A nanobody against a LysR family substrate-binding protein

Our starting design was a nanobody that sat with its CDR3 loop stretched across the target, a LysR family transcriptional regulator substrate-binding protein from Psychrobacillus soli. CDR2 rested against the target's C-terminal end, with CDR1 alongside. Every structure and every change in binding here was predicted by computer, and none was measured.

The target: MGGIVNKRHQIEDTSVNLQSLIASGQLEVGLMSMPITNIRLEKETILEEDILLAIPTNHWLASYEEVNLKDCKDEPFIFIKEGNHFRKNTYDLCVQFGFEPKIVFDSININTCQSLVTAGVGISFVPRMVVNEFTISDKPMYLPIKAENINPKREIVMAYKNNRYLSKAARSFINTMKELYY

The starting nanobody: QVQLVESGGGLVQAGGSLRLSCAVSGRNLSTAIVGWFRQAPGKEREFVATISWSKGKTLYADSVKGRFTISRDTAKNMVFLQMNSLKIEDTALYYCAVSKLVAGPDVDGFTIELYWGQGTQVTVSS

This is the structural model for those sequences.
Amino acid sequence: MGGIVNKRHQIEDTSVNLQSLIASGQLEVGLMSMPITNIRLEKETILEEDILLAIPTNHWLASYEEVNLKDCKDEPFIFIKEGNHFRKNTYDLCVQFGFEPKIVFDSININTCQSLVTAGVGISFVPRMVVNEFTISDKPMYLPIKAENINPKREIVMAYKNNRYLSKAARSFINTMKELYY
Amino acid sequence: QVQLVESGGGLVQAGGSLRLSCAVSGRNLSTAIVGWFRQAPGKEREFVATISWSKGKTLYADSVKGRFTISRDTAKNMVFLQMNSLKIEDTALYYCAVSKLVAGPDVDGFTIELYWGQGTQVTVSS
Repeated sequence: MGGIVNKRHQIEDTSVNLQSLIASGQLEVGLMSMPITNIRLEKETILEEDILLAIPTNHWLASYEEVNLKDCKDEPFIFIKEGNHFRKNTYDLCVQFGFEPKIVFDSININTCQSLVTAGVGISFVPRMVVNEFTISDKPMYLPIKAENINPKREIVMAYKNNRYLSKAARSFINTMKELYY
Repeated sequence: QVQLVESGGGLVQAGGSLRLSCAVSGRNLSTAIVGWFRQAPGKEREFVATISWSKGKTLYADSVKGRFTISRDTAKNMVFLQMNSLKIEDTALYYCAVSKLVAGPDVDGFTIELYWGQGTQVTVSS
């Protein structure tokens, strides 16, 4: 119930920590991005969302409506730190497009990453969902990534312990979310 | 950061109809689920209907199926509850509510934020 009942002011946990809380029984259902690495967890997909590229407003890509990611192979990148699902997904995305990114800075905090893009330090990946939450006046530009044969998206799931004895409230929540989001 | 304003409540005779409106203001409603809840005097708040913002999928309480219809207008940021064949037991304060999925600072984990309106009174007379 932690992720479901978390108040606005509660400290948000990493996906690795959420998987641990679920496996130990401290949290019945968690909401997180893929991948799920703990074999004691089940998952149900809620939605997929685009991964976008954030660029400085004066960047040469600013004149384009979308980006072919392979054209970014020599760019300085700002990433979320290792151990993070989004870091893994976006690093692997670069590899799928044929290059290893030149990472000049990393942070656990997406807002720090976006501030560095605004400052012109590099380019970064960002999930579409958080783009509209930024309220700063000096926002990066955001570009869709051209899909070709590669899917530049991430999957968001409900995760719960793979055992039969979820509470009635947790089962009801899972079923409701499946009905409303599928 | 989401604000909800209900309207359309009032006094109506049994068998009649009302349409409730909820103006939803705020950012990033793509993951939102908007719903109507009601609370009669001396009773607990109960679920009435929900609609997912992006897909328009609906869910209804058994007590209102076939009589109430929830809908939304994403261009105008409005949610509606059409209430037909009203009964005395439908008398309650009706609340609009929004839940939305919010990513944490590392973007891997998520929480649900829940917002409530102040309510609009529906009174059904015999």

Numbering is sequential along each chain. Every swap was in the nanobody, and each variant was compared with the parent sequence, the best design up to that point.

1. We begin with R27K/P105L/F110W/T111W. R27 lay on target T135, P105 on target E12, and F110 among target L31, M32, M129 and I156, while T111 grazed target N6. Predicted binding was about unchanged. The pose shifted and W111 reached target H9, D13, L18 and L27, but K27, L105 and W110 each shed contacts, so the effects may have cancelled.

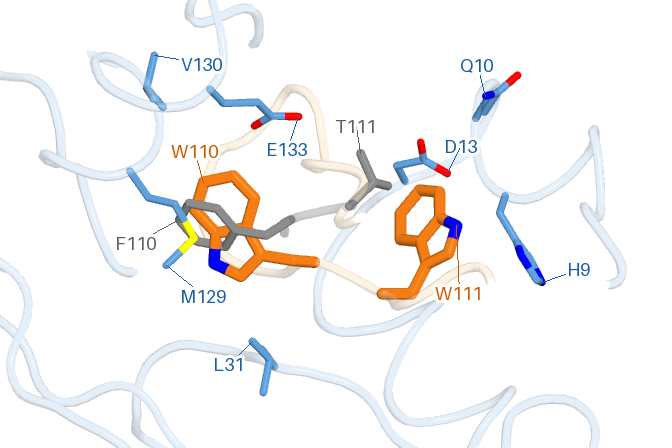
F110W and T111W near target H9, D13, L31 and M129, with old side chains gray, new ones orange and target residues blue. The close-ups each come from a single predicted structure, whose polar contacts are dashed; the description keeps to bonds found in a majority of the models.

2. In K100S/D108K, one swap removed a salt bridge to target E133, and the other an aspartate hydrogen-bonded to target S15, S33, N84, H85 and F86. The predicted loss was large, and no reliable pose emerged. A long, positive lysine probably suited that polar niche poorly, though its effect was not isolated.

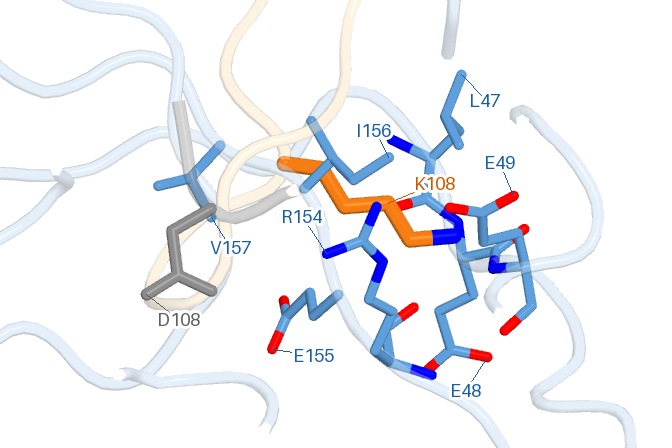
D108K, laid onto the parent's pose, near target E48, E49, R154 and E155.

3. Next came N28H/K100M/D106Y/F110S. N28 and K100 had engaged target E133, D106's backbone had bonded to target N84, and F110 had filled the hydrophobic patch around target L31. This brought a large predicted loss, with the placement uncertain. Serine could hardly replace a phenyl ring, but any of the swaps might have contributed.

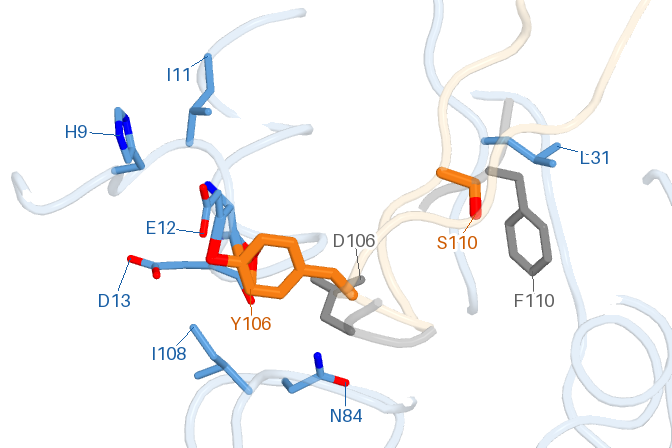
F110S and D106Y near target L31, N84 and I108.

4. R27K/L59F/L101F/P105R changed the residues against target T135 and L180, a leucine brushing target L31 and I156, and the proline beside target E12. Again the predicted loss was large. Without a trustworthy pose, the contacts offered no explanation.

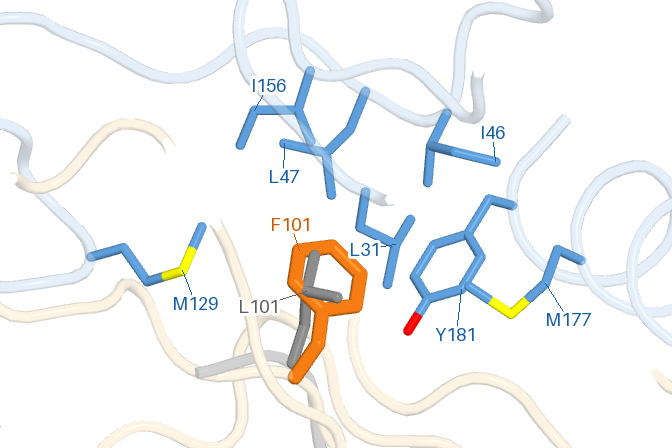
L101F near target L31, I46, L47 and I156.

5. V107I/D108L replaced the valine nestled among target F86, I110, P127 and V130, together with the hydrogen-bonding aspartate. A large predicted loss followed, and the complex could not be modelled with confidence. Leucine has no polar side-chain atoms, which plausibly mattered beside target S15 and N84.

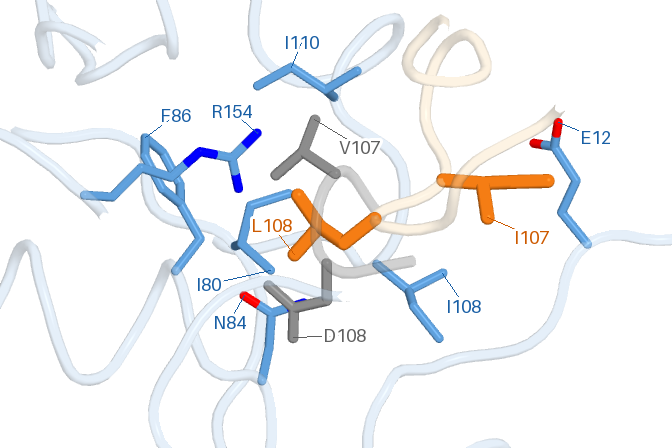
D108L and V107I, laid onto the parent's pose, near target N84, F86 and I110.

6. With N28L/V107Y, the same valine changed, as did the asparagine bonded to target M129 and E133. The result was a plain predicted loss. L28 held no lasting contact, Y107 missed target F86, and in the shifted pose the K100 salt bridge broke. Tyrosine may have been too large for the pocket.

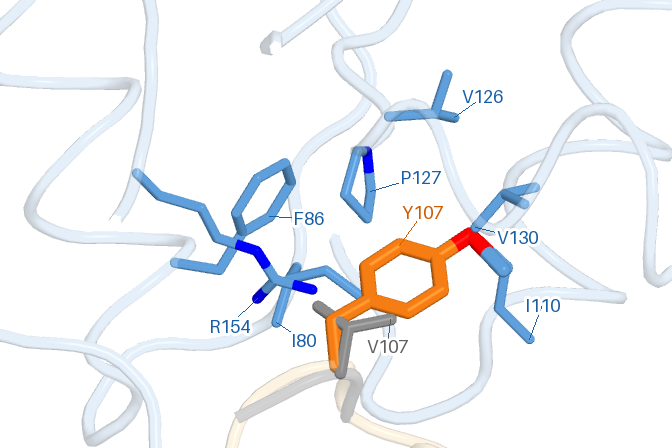
V107Y near target F86, I110, P127 and V130.

7. D106Y/D108S removed both aspartates that had bonded to target N84, the first through its backbone. The variant showed a large predicted loss and no dependable pose. Perhaps serine was too small for this niche, or tyrosine too bulky beside it.

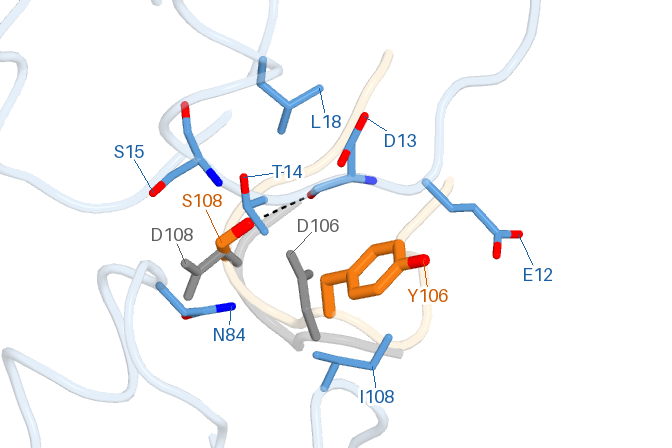
D108S and D106Y near target T14, S15 and N84.

8. G104L/T111K altered a glycine with no stable partner and the threonine grazing target N6. Here we saw a plain predicted gain. L104 lay along target E12, D13 and T14, while K111 found no consistent partner, and D106 took over from D108 in bonding to target S15. The added leucine surface was the likelier cause, though it was not tested alone. Both swaps entered the parent sequence.

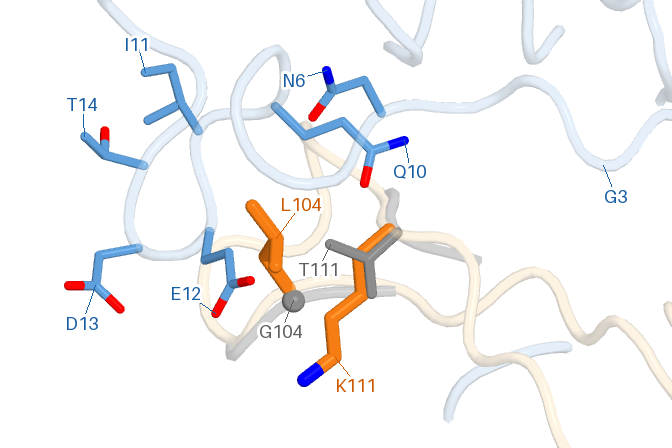
G104L and T111K near target N6, E12, D13 and T14.

9. A103M/K111H changed an alanine lightly touching target M129, V130 and R154, and the unpartnered lysine. The prediction stayed roughly level, so the parent sequence stood. M103 settled against target P127 and M129, and H111 skimmed target Q10 and L31. Losing the K100 salt bridge and some T31 and L104 packing possibly offset that.

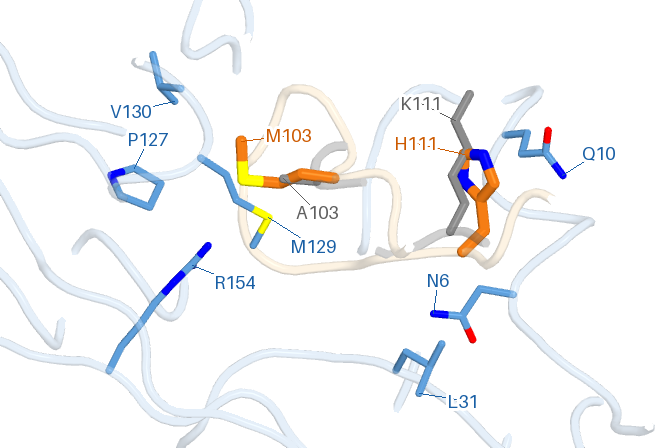
A103M and K111H near target Q10, L31, P127 and M129.

10. Then came L59R/L104E/D108T/F110H. L59 had brushed target E179 and L180, L104 had covered target E12 to T14, D108 had bonded around target N84, and F110 had occupied its hydrophobic patch. Together they gave a plain predicted loss. R59 bonded to target Y182 and T108 still held target S33 and N84, but H110 left target M32 and E104 lost its footing. Target E12 and D13 may have repelled the glutamate.

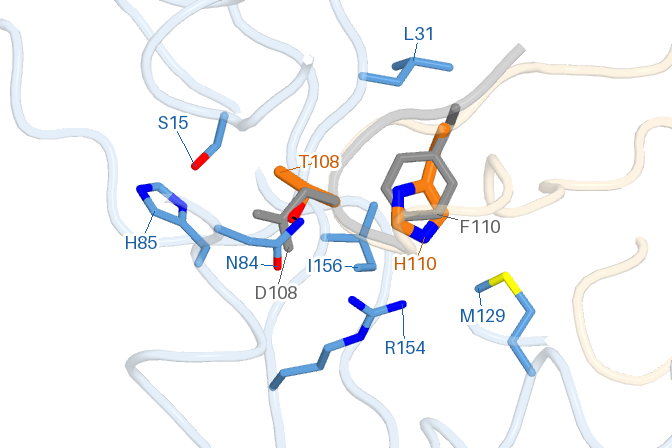
D108T and F110H near target S15, L31, N84 and R154.

11. L59Y/F110N revisited the light contact near target E179 and the ring against target L31, M32 and M129. This too was a plain predicted loss. Y59 bonded to target E179, but N110 packed only against target L31 and I156. Although its backbone bond to target L31 survived, the small polar side chain probably covered too little of the patch.

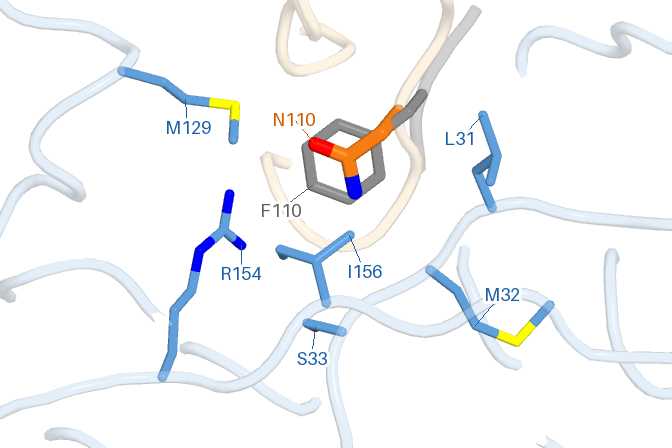
F110N near target L31, M32, M129 and I156.

12. N28S/L104Y/D106S/D108T replaced the nanobody's contacts with target E133, E12 to T14, S15 and N84. The predicted loss was large, and no convincing pose remained. Disturbing several neighbors in CDR3 at once may have unsettled the loop.

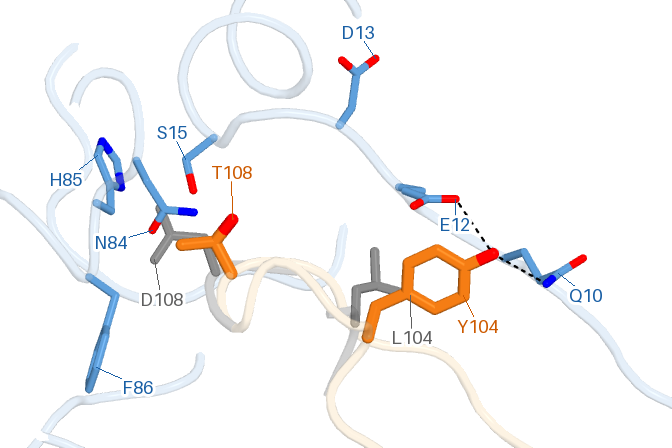
D108T and L104Y near target E12, D13, S15 and N84.

13. L104Y/D108L changed the leucine along target E12 to T14 and the aspartate by target N84 and H85. The pair produced a large predicted loss, with binding geometry left unresolved. As in variant 5, leucine at 108 may have left polar partners unsatisfied, though the tyrosine could also have been responsible.

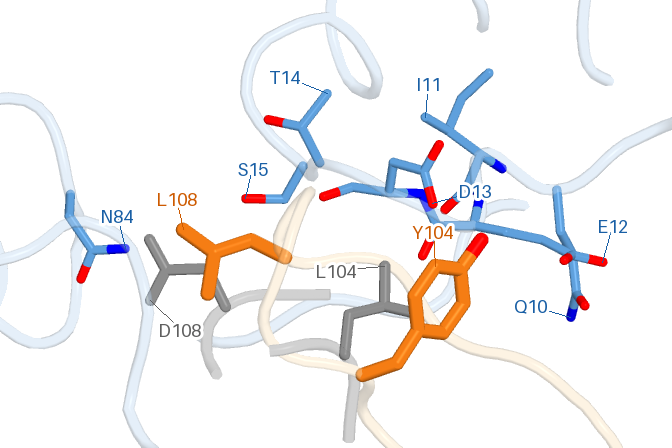
D108L and L104Y, laid onto the parent's pose, near target E12, S15 and N84.

14. R27K/L104W/V107I/F110H altered the residues on target T135, E12 to T14, the F86 pocket and the L31 patch. We got a large predicted loss and a shifted pose. I107 added target I80 and V130, but K27 came free, W104 moved to target L18, and H110 packed only on target M129. A fuller pocket apparently could not compensate for the rest.

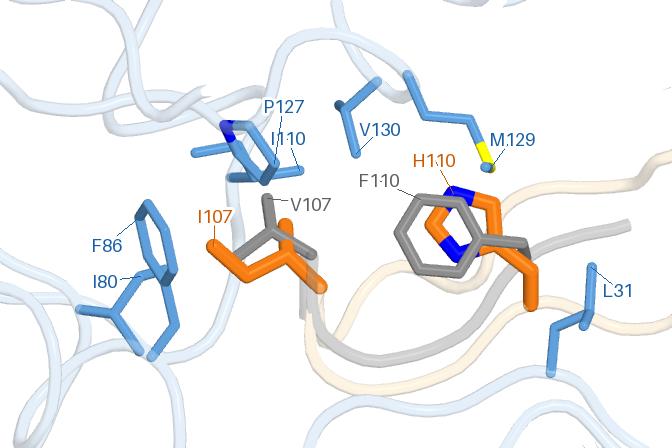
V107I and F110H near target L31, I80, F86 and M129.

15. In N28S/T31F/L104H/D108L, the old residues had touched target E133, M129, E12 to T14 and N84, respectively. Another large predicted loss resulted. F31 added target L47, but S28 only grazed target N132 and H104 lost contact. L108 traded its hydrogen bonds for target I80, F86 and I110, and binder F110 lost its backbone bond, suggesting that a greasy side chain had pulled the loop out of register.

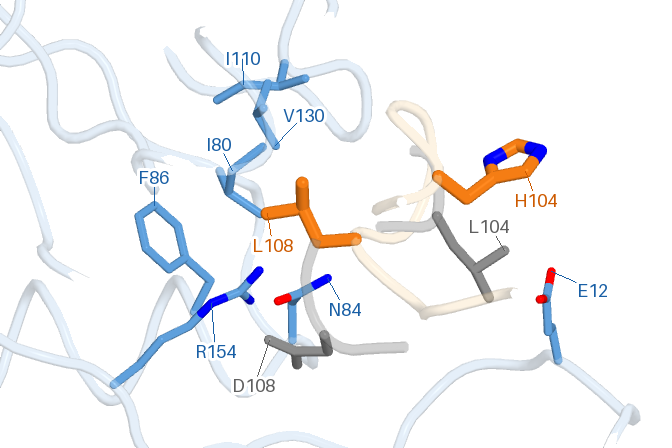
D108L and L104H near target E12, I80, F86 and I110.

16. S99N/K100L/L101I/D108T changed a serine grazing target M1, the salt bridge to target E133, a leucine loosely touching target L31 and Y181, and the aspartate by target N84. The outcome was a plain predicted gain, and all four swaps joined the parent sequence. N99 lay on target I4 and V5 and bonded to the V5 backbone, L100 brushed target Y181, and I101 packed against target M177 and Y181. T108 kept the backbone pairing with target S33 and bonded to target S15. New contacts at both ends of the target probably outweighed the lost salt bridge. Since D108T had also appeared in losing variants, it could not take the credit alone.

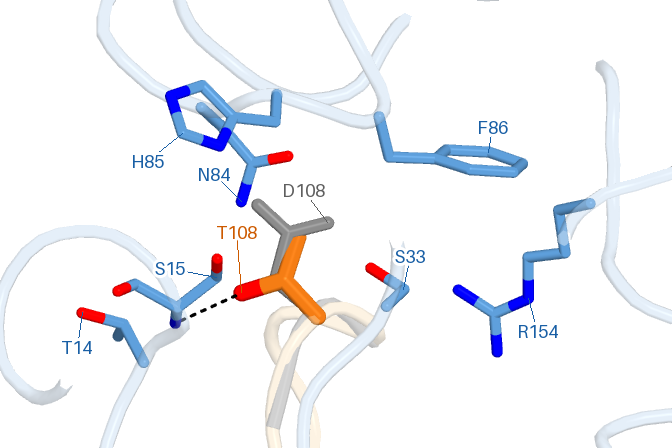
D108T near target S15, S33, N84 and H85.

17. K55R/L100M/P105L/L114I changed residues touching target Y182, Y181, N109 and I4, respectively. The combination carried a large predicted loss. R55 lost the hydrogen bond, M100 made no stable contact, L105 left target N109, and I114 moved to target V5. Binder F37 also let go of target I4. Small losses may have added up, since variant 1 had tolerated P105L in different company.

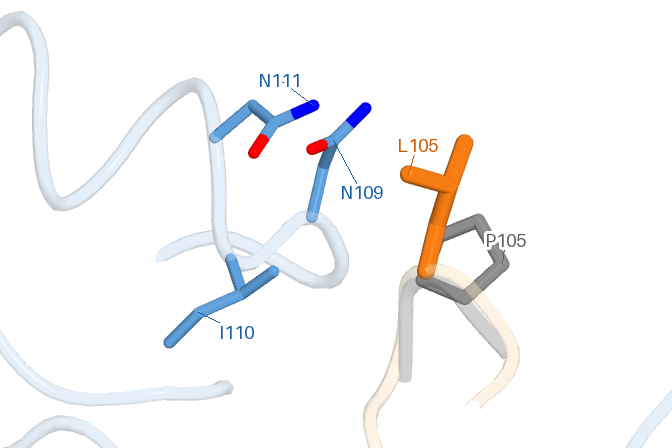
P105L near target N109, I110 and N111.

The best design was therefore variant 16, carrying S99N/K100L/L101I/G104L/D108T/T111K. It showed a large predicted gain over the start, with a confidently modelled interface.

Its sequence: QVQLVESGGGLVQAGGSLRLSCAVSGRNLSTAIVGWFRQAPGKEREFVATISWSKGKTLYADSVKGRFTISRDTAKNMVFLQMNSLKIEDTALYYCAVNLIVALPDVTGFKIELYWGQGTQVTVSS

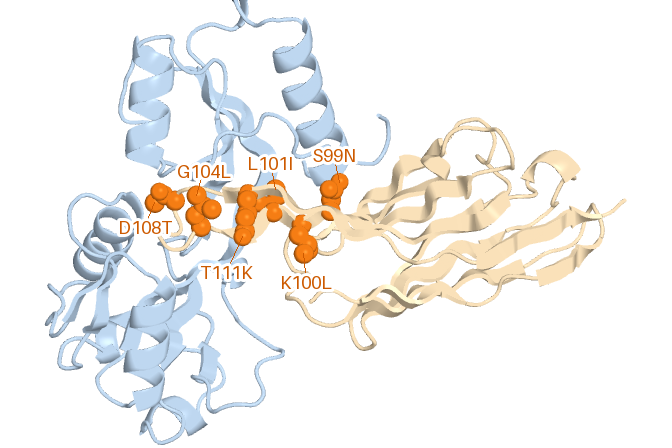
The final complex, with the target pale blue, the nanobody pale orange and side chains that differ from the start as orange spheres.

So what did this target want? The predictions favored a CDR3 anchored by hydrophobic side chains: valine at binder 107 in the pocket of target F86, I110 and P127, a large nonpolar ring at 110 over target L31 and M129, and leucine at 104 along target E12 and D13. Among them, they favored aspartate at binder 106 and aspartate or threonine at 108, hydrogen-bonding around target S15 and N84, with backbone bonds to target S33 and I110 holding the loop in place. In the best design, binder N99 and I101 also engaged the target's two ends, while N28 and K55 bonded to its backbone. The salt bridge to target E133 appeared dispensable.

The predictions went against variants with lysine, leucine or serine at binder 108, smaller polar residues at 110, larger residues at 107, and acidic or aromatic ones at 104. Because every variant combined swaps, these preferences remained inferences.